# Tuning a nanobody against a bacterial DUF1330 protein

The starting design is a nanobody (VHH) with no reliably predicted position on its target, a bacterial DUF1330 domain-containing protein. All structures and binding effects here are model predictions, so experiments might show something different.

Target sequence: MNQAKVFIVNSTSEADYKVYFVNFESDQKNHQLIAGGKLVKSKSEANVKVFMAKFSSDADIKIMRKNFPK

Starting nanobody: EVQLVESGGGVVQPGGSLRLSCAASGFTFSSYSMSWVRQAPGKGPEWVSSINRSGGSDLYADSVKGRFTISRDNSKNTLYLQMNSLRPEDTALYYCARDVNSYSYDDFSVSSQGTLVTVSS

This is the structural model for those sequences.
Amino acid sequence: MNQAKVFIVNSTSEADYKVYFVNFESDQKNHQLIAGGKLVKSKSEANVKVFMAKFSSDADIKIMRKNFPK
Amino acid sequence: EVQLVESGGGVVQPGGSLRLSCAASGFTFSSYSMSWVRQAPGKGPEWVSSINRSGGSDLYADSVKGRFTISRDNSKNTLYLQMNSLRPEDTALYYCARDVNSYSYDDFSVSSQGTLVTVSS
């Protein structure tokens, strides 16, 4: 089982995906790519890097906060 | 292009009511969740309420639950906020936004001017 090990980066050029939080389940998009995963403390531990998008229109992933890795 | 125009603000006494409207144009209104956000003088923006695309589900900040009701009419491209039992701390510039979550700013809706609500005796 390949669980997402997520590291948040400060640059879109480093990120695999841009992520935006949404309030409703029906607004989620591609959330399975990281949902149920885990936040890691370093890039070397991560199998996916994400940038937290400022705008919903820029996001590759839209996810409810409750589903975002912890 | 994307335009959100708020109206319905004014000066009311504590305990009073107001209904805010937000007229949307330049995008497919029914495809977006919508939010109300407010900004009190000297403070940062505060999320107030959100409603999903169809209007079937809504969320409220704890400070307004039971007093405010968000609604929408997709046939009129309009978002509403019914504000009852108003308090002095509800005094703020109110603006609508699309795709705003409970803790962040909207990506295109902040271009609106908002509508001022003043609650004072």
């Amino acid at each position: 089982m390949n669980q997402a090990k997520v590291f948040i980066v400060n640059s879109t050029s480093e990120a695999d995906y841009k992520v935006y939080f949404v309030n409703f389940e029906s607004d989620q998009k591609n959330h399975q790519l990281i949902a149920g995963g885990k936040l890691v403390k370093s890039k070397s531990e991560a199998n996916v890097k994400v940038f937290m998008a400022k705008f919903s229109s820029d996001a590759d992933i839209k996810i409810m906060r409750k589903n975002f890795p912890k | 292009e994307v335009q959100l125009v708020e109206s319905g603000g004014g000066v009311v006494q504590p305990g009073g009511s107001l209904r805010l409207s937000c007229a949307a144009s330049g995008f497919t209104f029914s495809s977006y969740s919508m939010s109300w956000v407010r900004q009190a003088p000297g403070k940062g923006p505060e999320w107030v309420s959100s409603i999903n695309r169809s209007g079937g589900s809504d969320l409220y900040a704890d400070s307004v639950k039971g007093r405010f009701t968000i609604s929408r009419d997709n046939s009129k491209n309009t978002l509403y906020l019914q504000m009852n039992s108003l308090r002095p701390e509800d005094t703020a510039l109110y603006y609508c936004a699309r795709d705003v979550n409970s803790y962040s700013y909207d990506d295109f809706s902040v271009s609106s001017q908002g509508t001022l609500v003043t609650v004072s005796s």

Residues are numbered sequentially along each chain, not by an antibody scheme. Each trial mutates the working design, the highest-ranked nanobody so far, and is compared with it.

## In and around the three binding loops

What does S50T/N101H do, with one mutation at the base of CDR2 and one in CDR3?

It is expected to reduce affinity. Threonine adds a methyl group and histidine replaces an amide with a ring, but neither design is placed firmly enough to compare contacts.

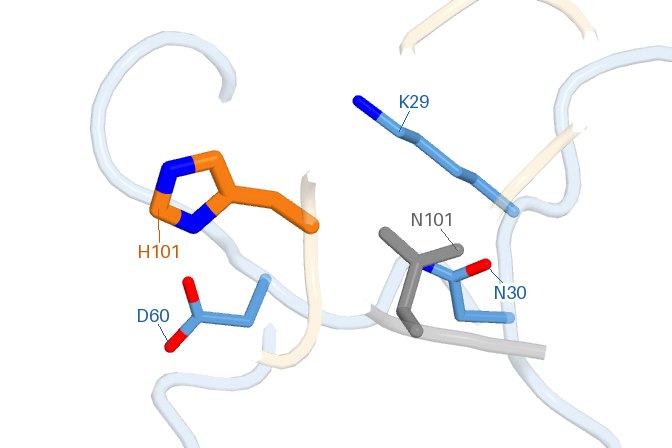
N101H near target Lys29, Asn30 and Asp60, with the old binder overlaid on the new pose, the old side chain gray, the new one orange and target residues blue. Throughout, dashed lines are the polar contacts of just the one model drawn; only those that persist from model to model count as bonds in the text.

How does S33T, in CDR1, fare?

It ranks lower. Threonine keeps the hydroxyl and adds a branch, though without a dependable pose the loss cannot be tied to a contact.

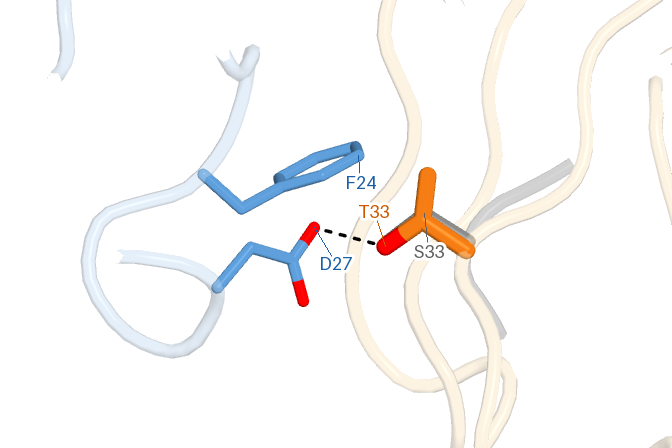
S33T beside target Phe24 and Asp27.

What happens with S50M?

Predicted affinity decreases. A small polar side chain becomes long and hydrophobic, and where it sits relative to the target is uncertain.

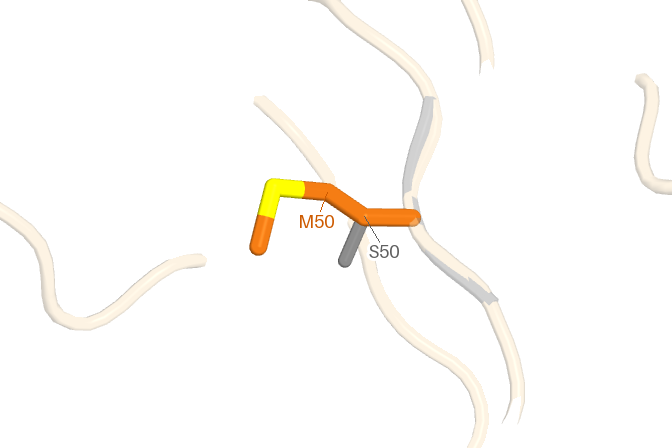
S50M in overlay, with no target residue close enough to draw.

What is the effect of removing a CDR1 hydroxyl with S33A?

The result is a predicted loss. Serine outranks both alanine and threonine here, suggesting that its size and hydroxyl both matter, although the pose remains unsettled.

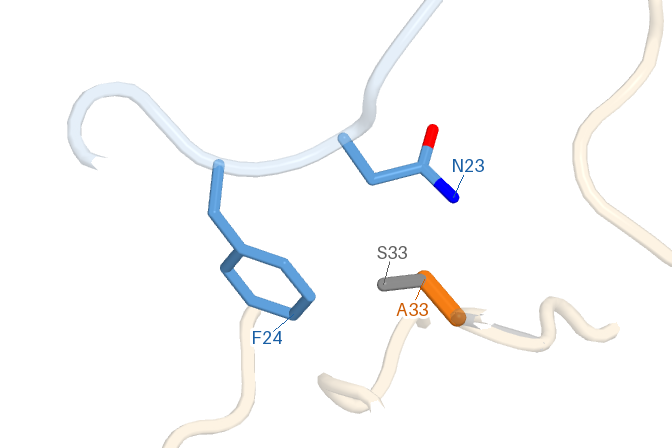
S33A in overlay, near target Asn23 and Phe24.

How do the adjacent mutations S50H/I51S compare?

The pair ranks lower, with no trustworthy contacts to explain why. Ile51 usually faces a nanobody's core, so serine might loosen the support for CDR2, but its effect is not isolated.

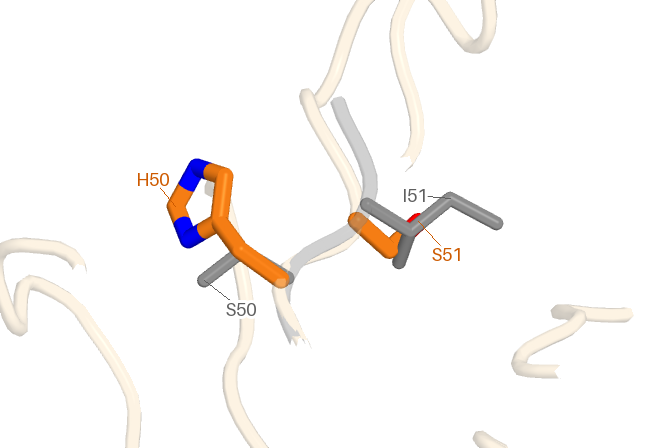
S50H/I51S in overlay, with no target residue within drawing range.

What if CDR3 takes a hydrophobic side chain through N101L?

Affinity is expected to fall. Leucine is close to asparagine in size, but its side chain cannot form hydrogen bonds, a possible cost that the uncertain poses cannot confirm.

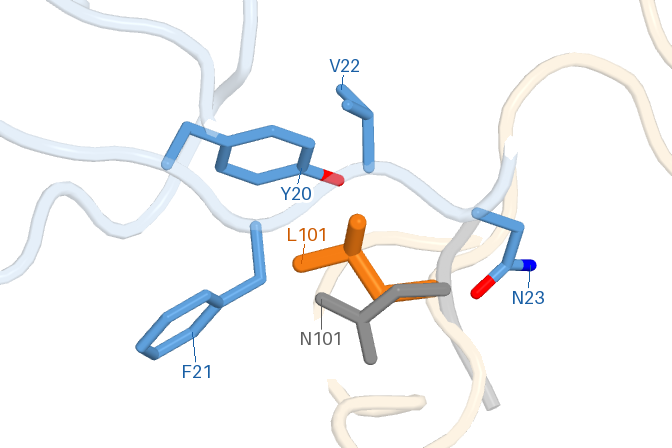
N101L with target Tyr20, Phe21, Val22 and Asn23.

What about the same leucine with a CDR2 mutation, R53Y/N101L?

This also ranks below the working design. Tyrosine trades a positive charge for an aromatic ring, and no clear binding mode emerges. Since N101L loses on its own, the tyrosine's share is unknown.

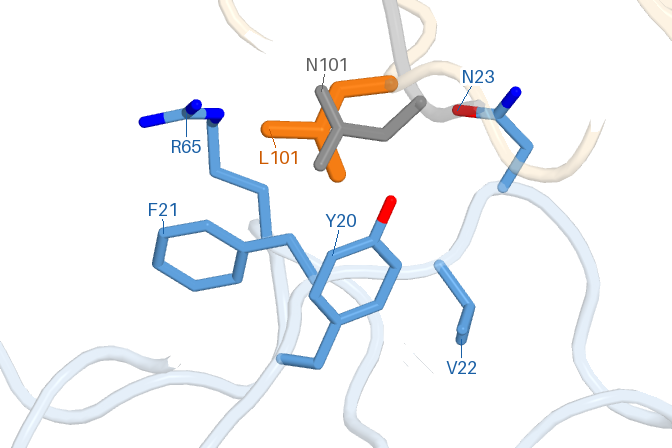
N101L among target Tyr20, Phe21, Val22, Asn23 and Arg65.

What comes of adding a charge to CDR3 with V100R?

Predicted affinity drops. Compact, hydrophobic valine gives way to long, flexible arginine, whose partners on the target cannot be assigned reliably.

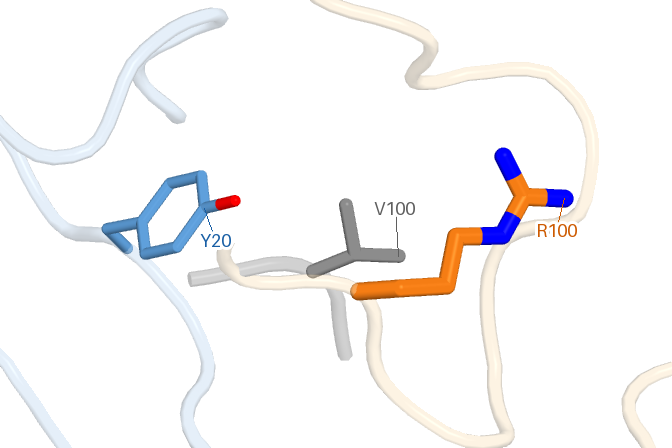
V100R near target Tyr20.

How does the base of CDR2 respond to S50D/I51V?

It shows a predicted loss in affinity. The pair adds a negative charge and trims a hydrophobic side chain. Contacts remain unresolved, but all four variants replacing binder Ser50 rank lower, which may reflect a preference for serine.

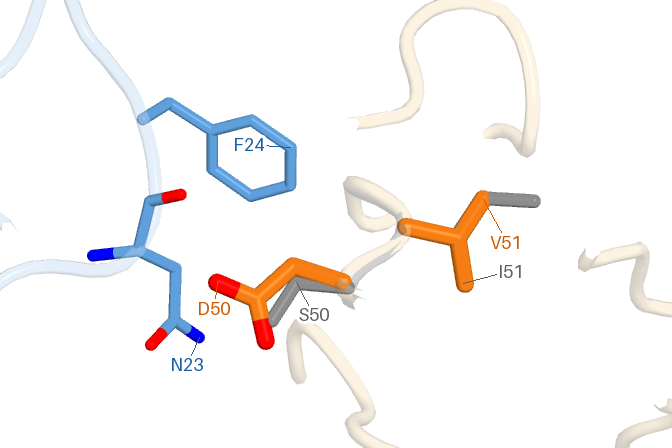
S50D/I51V in overlay, with target Asn23 and Phe24.

Where does V100T rank?

It ranks lower, again without a settled pose. Threonine has nearly valine's shape but is polar. Taken with the arginine result, this suggests that binder position 100 prefers a nonpolar side chain.

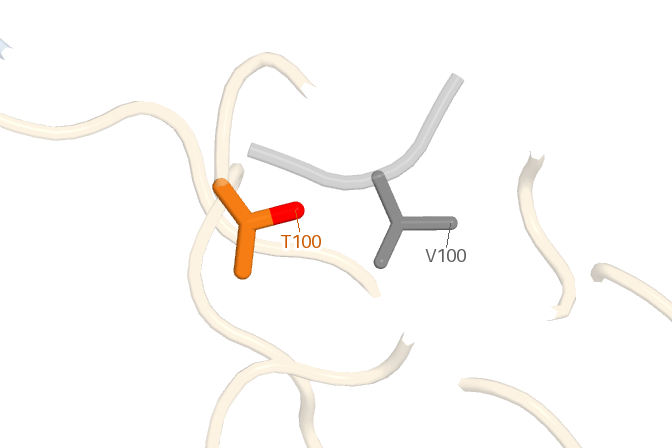
V100T in overlay, with no target residue near enough to show.

What follows from S33A/N101D?

The combination is expected to reduce affinity. It removes a hydroxyl from CDR1 and makes CDR3 more acidic, leaving the placement ambiguous. S33A is unfavorable alone, so this says little about aspartate itself.

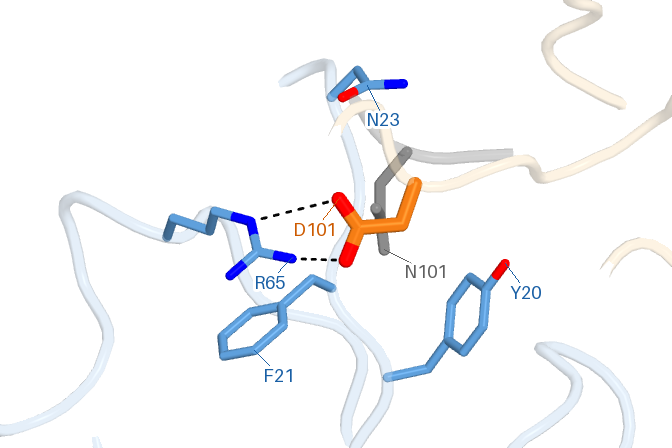
N101D with target Tyr20, Phe21, Asn23 and Arg65.

## CDR1 and the far ends of CDR2 and CDR3

What does S33D/S57N change?

Predicted affinity decreases. CDR1 gains a charge and CDR2 an amide, with no reliable contacts to separate their effects. The starting nanobody remains the working design.

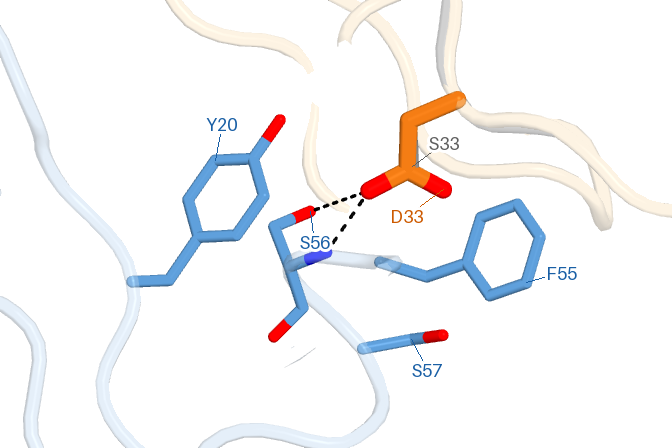
S33D in overlay, near target Tyr20, Phe55, Ser56 and Ser57.

What does D58T/D107N change?

It brings a large predicted gain and becomes the working design. The nanobody now has a well-defined pose. In CDR3, Asn107 rests against target Lys54 and Phe55, while Thr58 in CDR2 only grazes target Phe24.

Both mutations replace a negative charge with a neutral polar group, which is plausibly easier to shield from water beside aromatic rings. Asn107 makes the fuller contact, but neither mutation is tested alone, so the gain belongs to the pair.

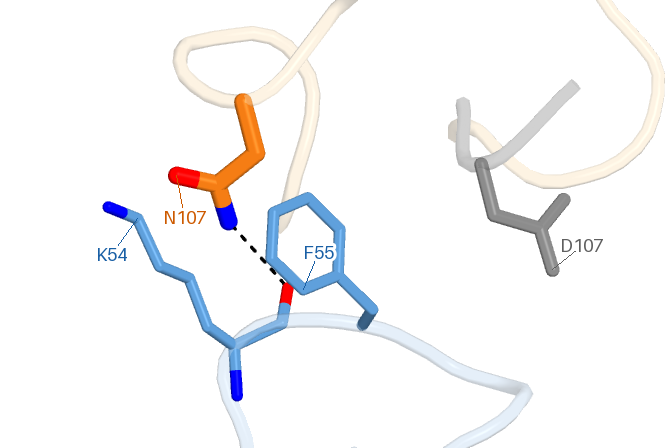
D107N in overlay, beside target Lys54 and Phe55.

## Around target Phe21 and Phe24

What happens when two amides become acids in N52D/N101D?

Predicted affinity decreases sharply. Binder Asp52 lies against target Phe24, as Asn52 does. Binder Asn101 hydrogen-bonds to the backbone of target Phe21, whereas Asp101 instead packs against that residue and forms a salt bridge with target Arg65.

Elsewhere, binder Ser50 and the backbone of binder Val100 gain hydrogen bonds to target Asn23. Packing is lost between binder Arg53 and target Ser26, and between binder Tyr103 and target Phe21 and Val22. The new polar contacts may not repay these losses and the cost of burying two charges, though neither mutation can be blamed alone.

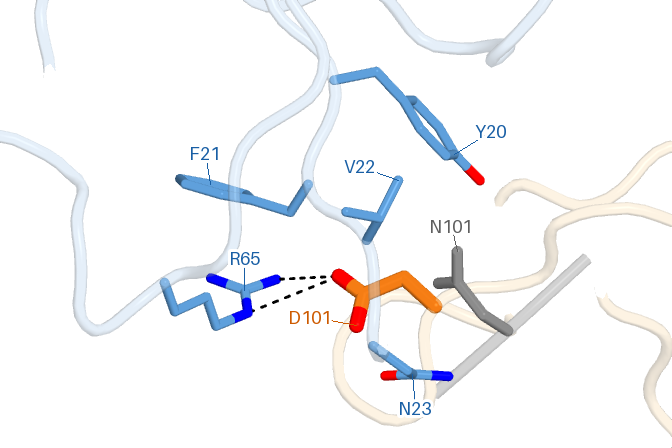
N101D surrounded by target Tyr20, Phe21, Val22, Asn23 and Arg65.

How does CDR2 take to N52P?

The predicted loss is large. Proline preserves asparagine's contact with target Phe24, but binder Ser57 no longer touches that residue. Proline restricts the backbone and lacks an amide hydrogen, so it may distort the loop.

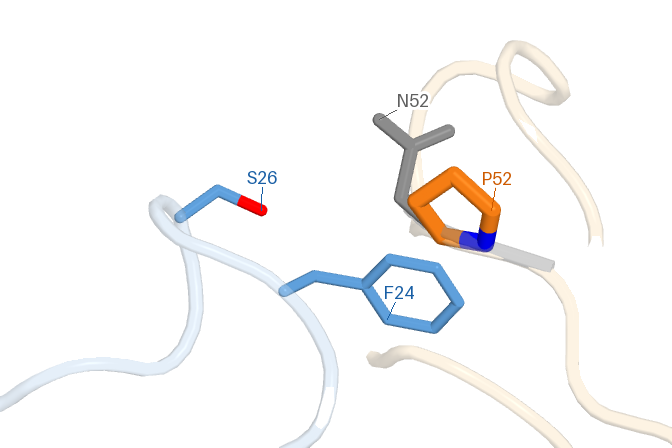
N52P with target Phe24 and Ser26.

And how does it take to N52E?

This mutation is expected to enhance affinity and joins the working design. Glutamate keeps the packing against target Phe24 and adds a hydrogen bond to target Ser26. It is one carbon longer than asparagine or aspartate, and neither those nor proline makes this bond, so reach seems a likelier explanation than charge alone.

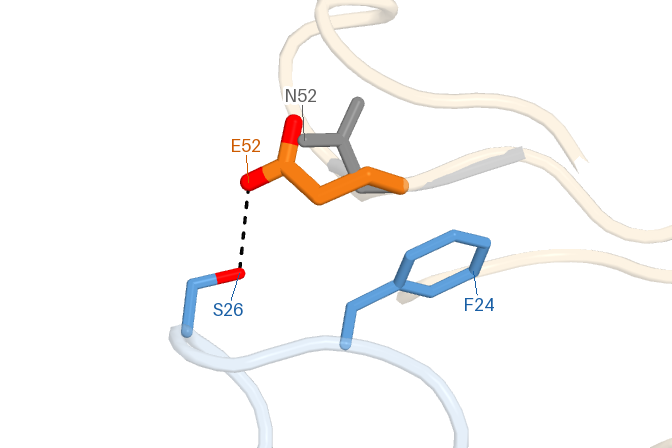
N52E with target Phe24 and Ser26.

## The whole interface

The best design overall carries N52E/D58T/D107N. It ranks far higher than the start, and its interface is predicted with confidence.

Final nanobody: EVQLVESGGGVVQPGGSLRLSCAASGFTFSSYSMSWVRQAPGKGPEWVSSIERSGGSTLYADSVKGRFTISRDNSKNTLYLQMNSLRPEDTALYYCARDVNSYSYDNFSVSSQGTLVTVSS

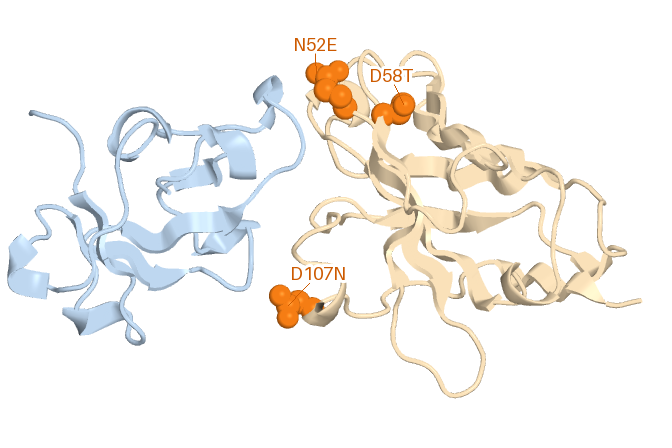
The final complex, with the target pale blue, the binder pale orange and the side chains of N52E/D58T/D107N as orange spheres.

The predictions favor a binder that surrounds the target's loop residue Phe24, here with Ser33, Ser50, Glu52, Ser57 and Leu59. Polar groups engage the adjoining helix: binder Glu52 hydrogen-bonds to target Ser26, and binder Ser33 to target Asp27. Binder Arg53 adds a salt bridge to that aspartate and a hydrogen bond to the Ser26 backbone.

In CDR3, the favored design has neutral amides at positions 101 and 107, which hydrogen-bond to the target backbone at Phe21 and Lys54, respectively. Binder Tyr103 lies across target Phe21, Val22, Asn23 and Arg65. Binder Asp99 and Ser104 engage target Tyr20, and binder Ser102 engages target Asn23, although these three and Tyr103 are never varied.

The rankings also favor small serines at binder positions 33 and 50 and valine at 100, though that evidence comes from designs with uncertain poses. They disfavor proline at 52 and paired aspartates at 52 and 101 or at 58 and 107. A new salt bridge is no assurance of a predicted gain, and the added acid that fares best, glutamate at 52, reaches a polar partner while keeping the existing packing.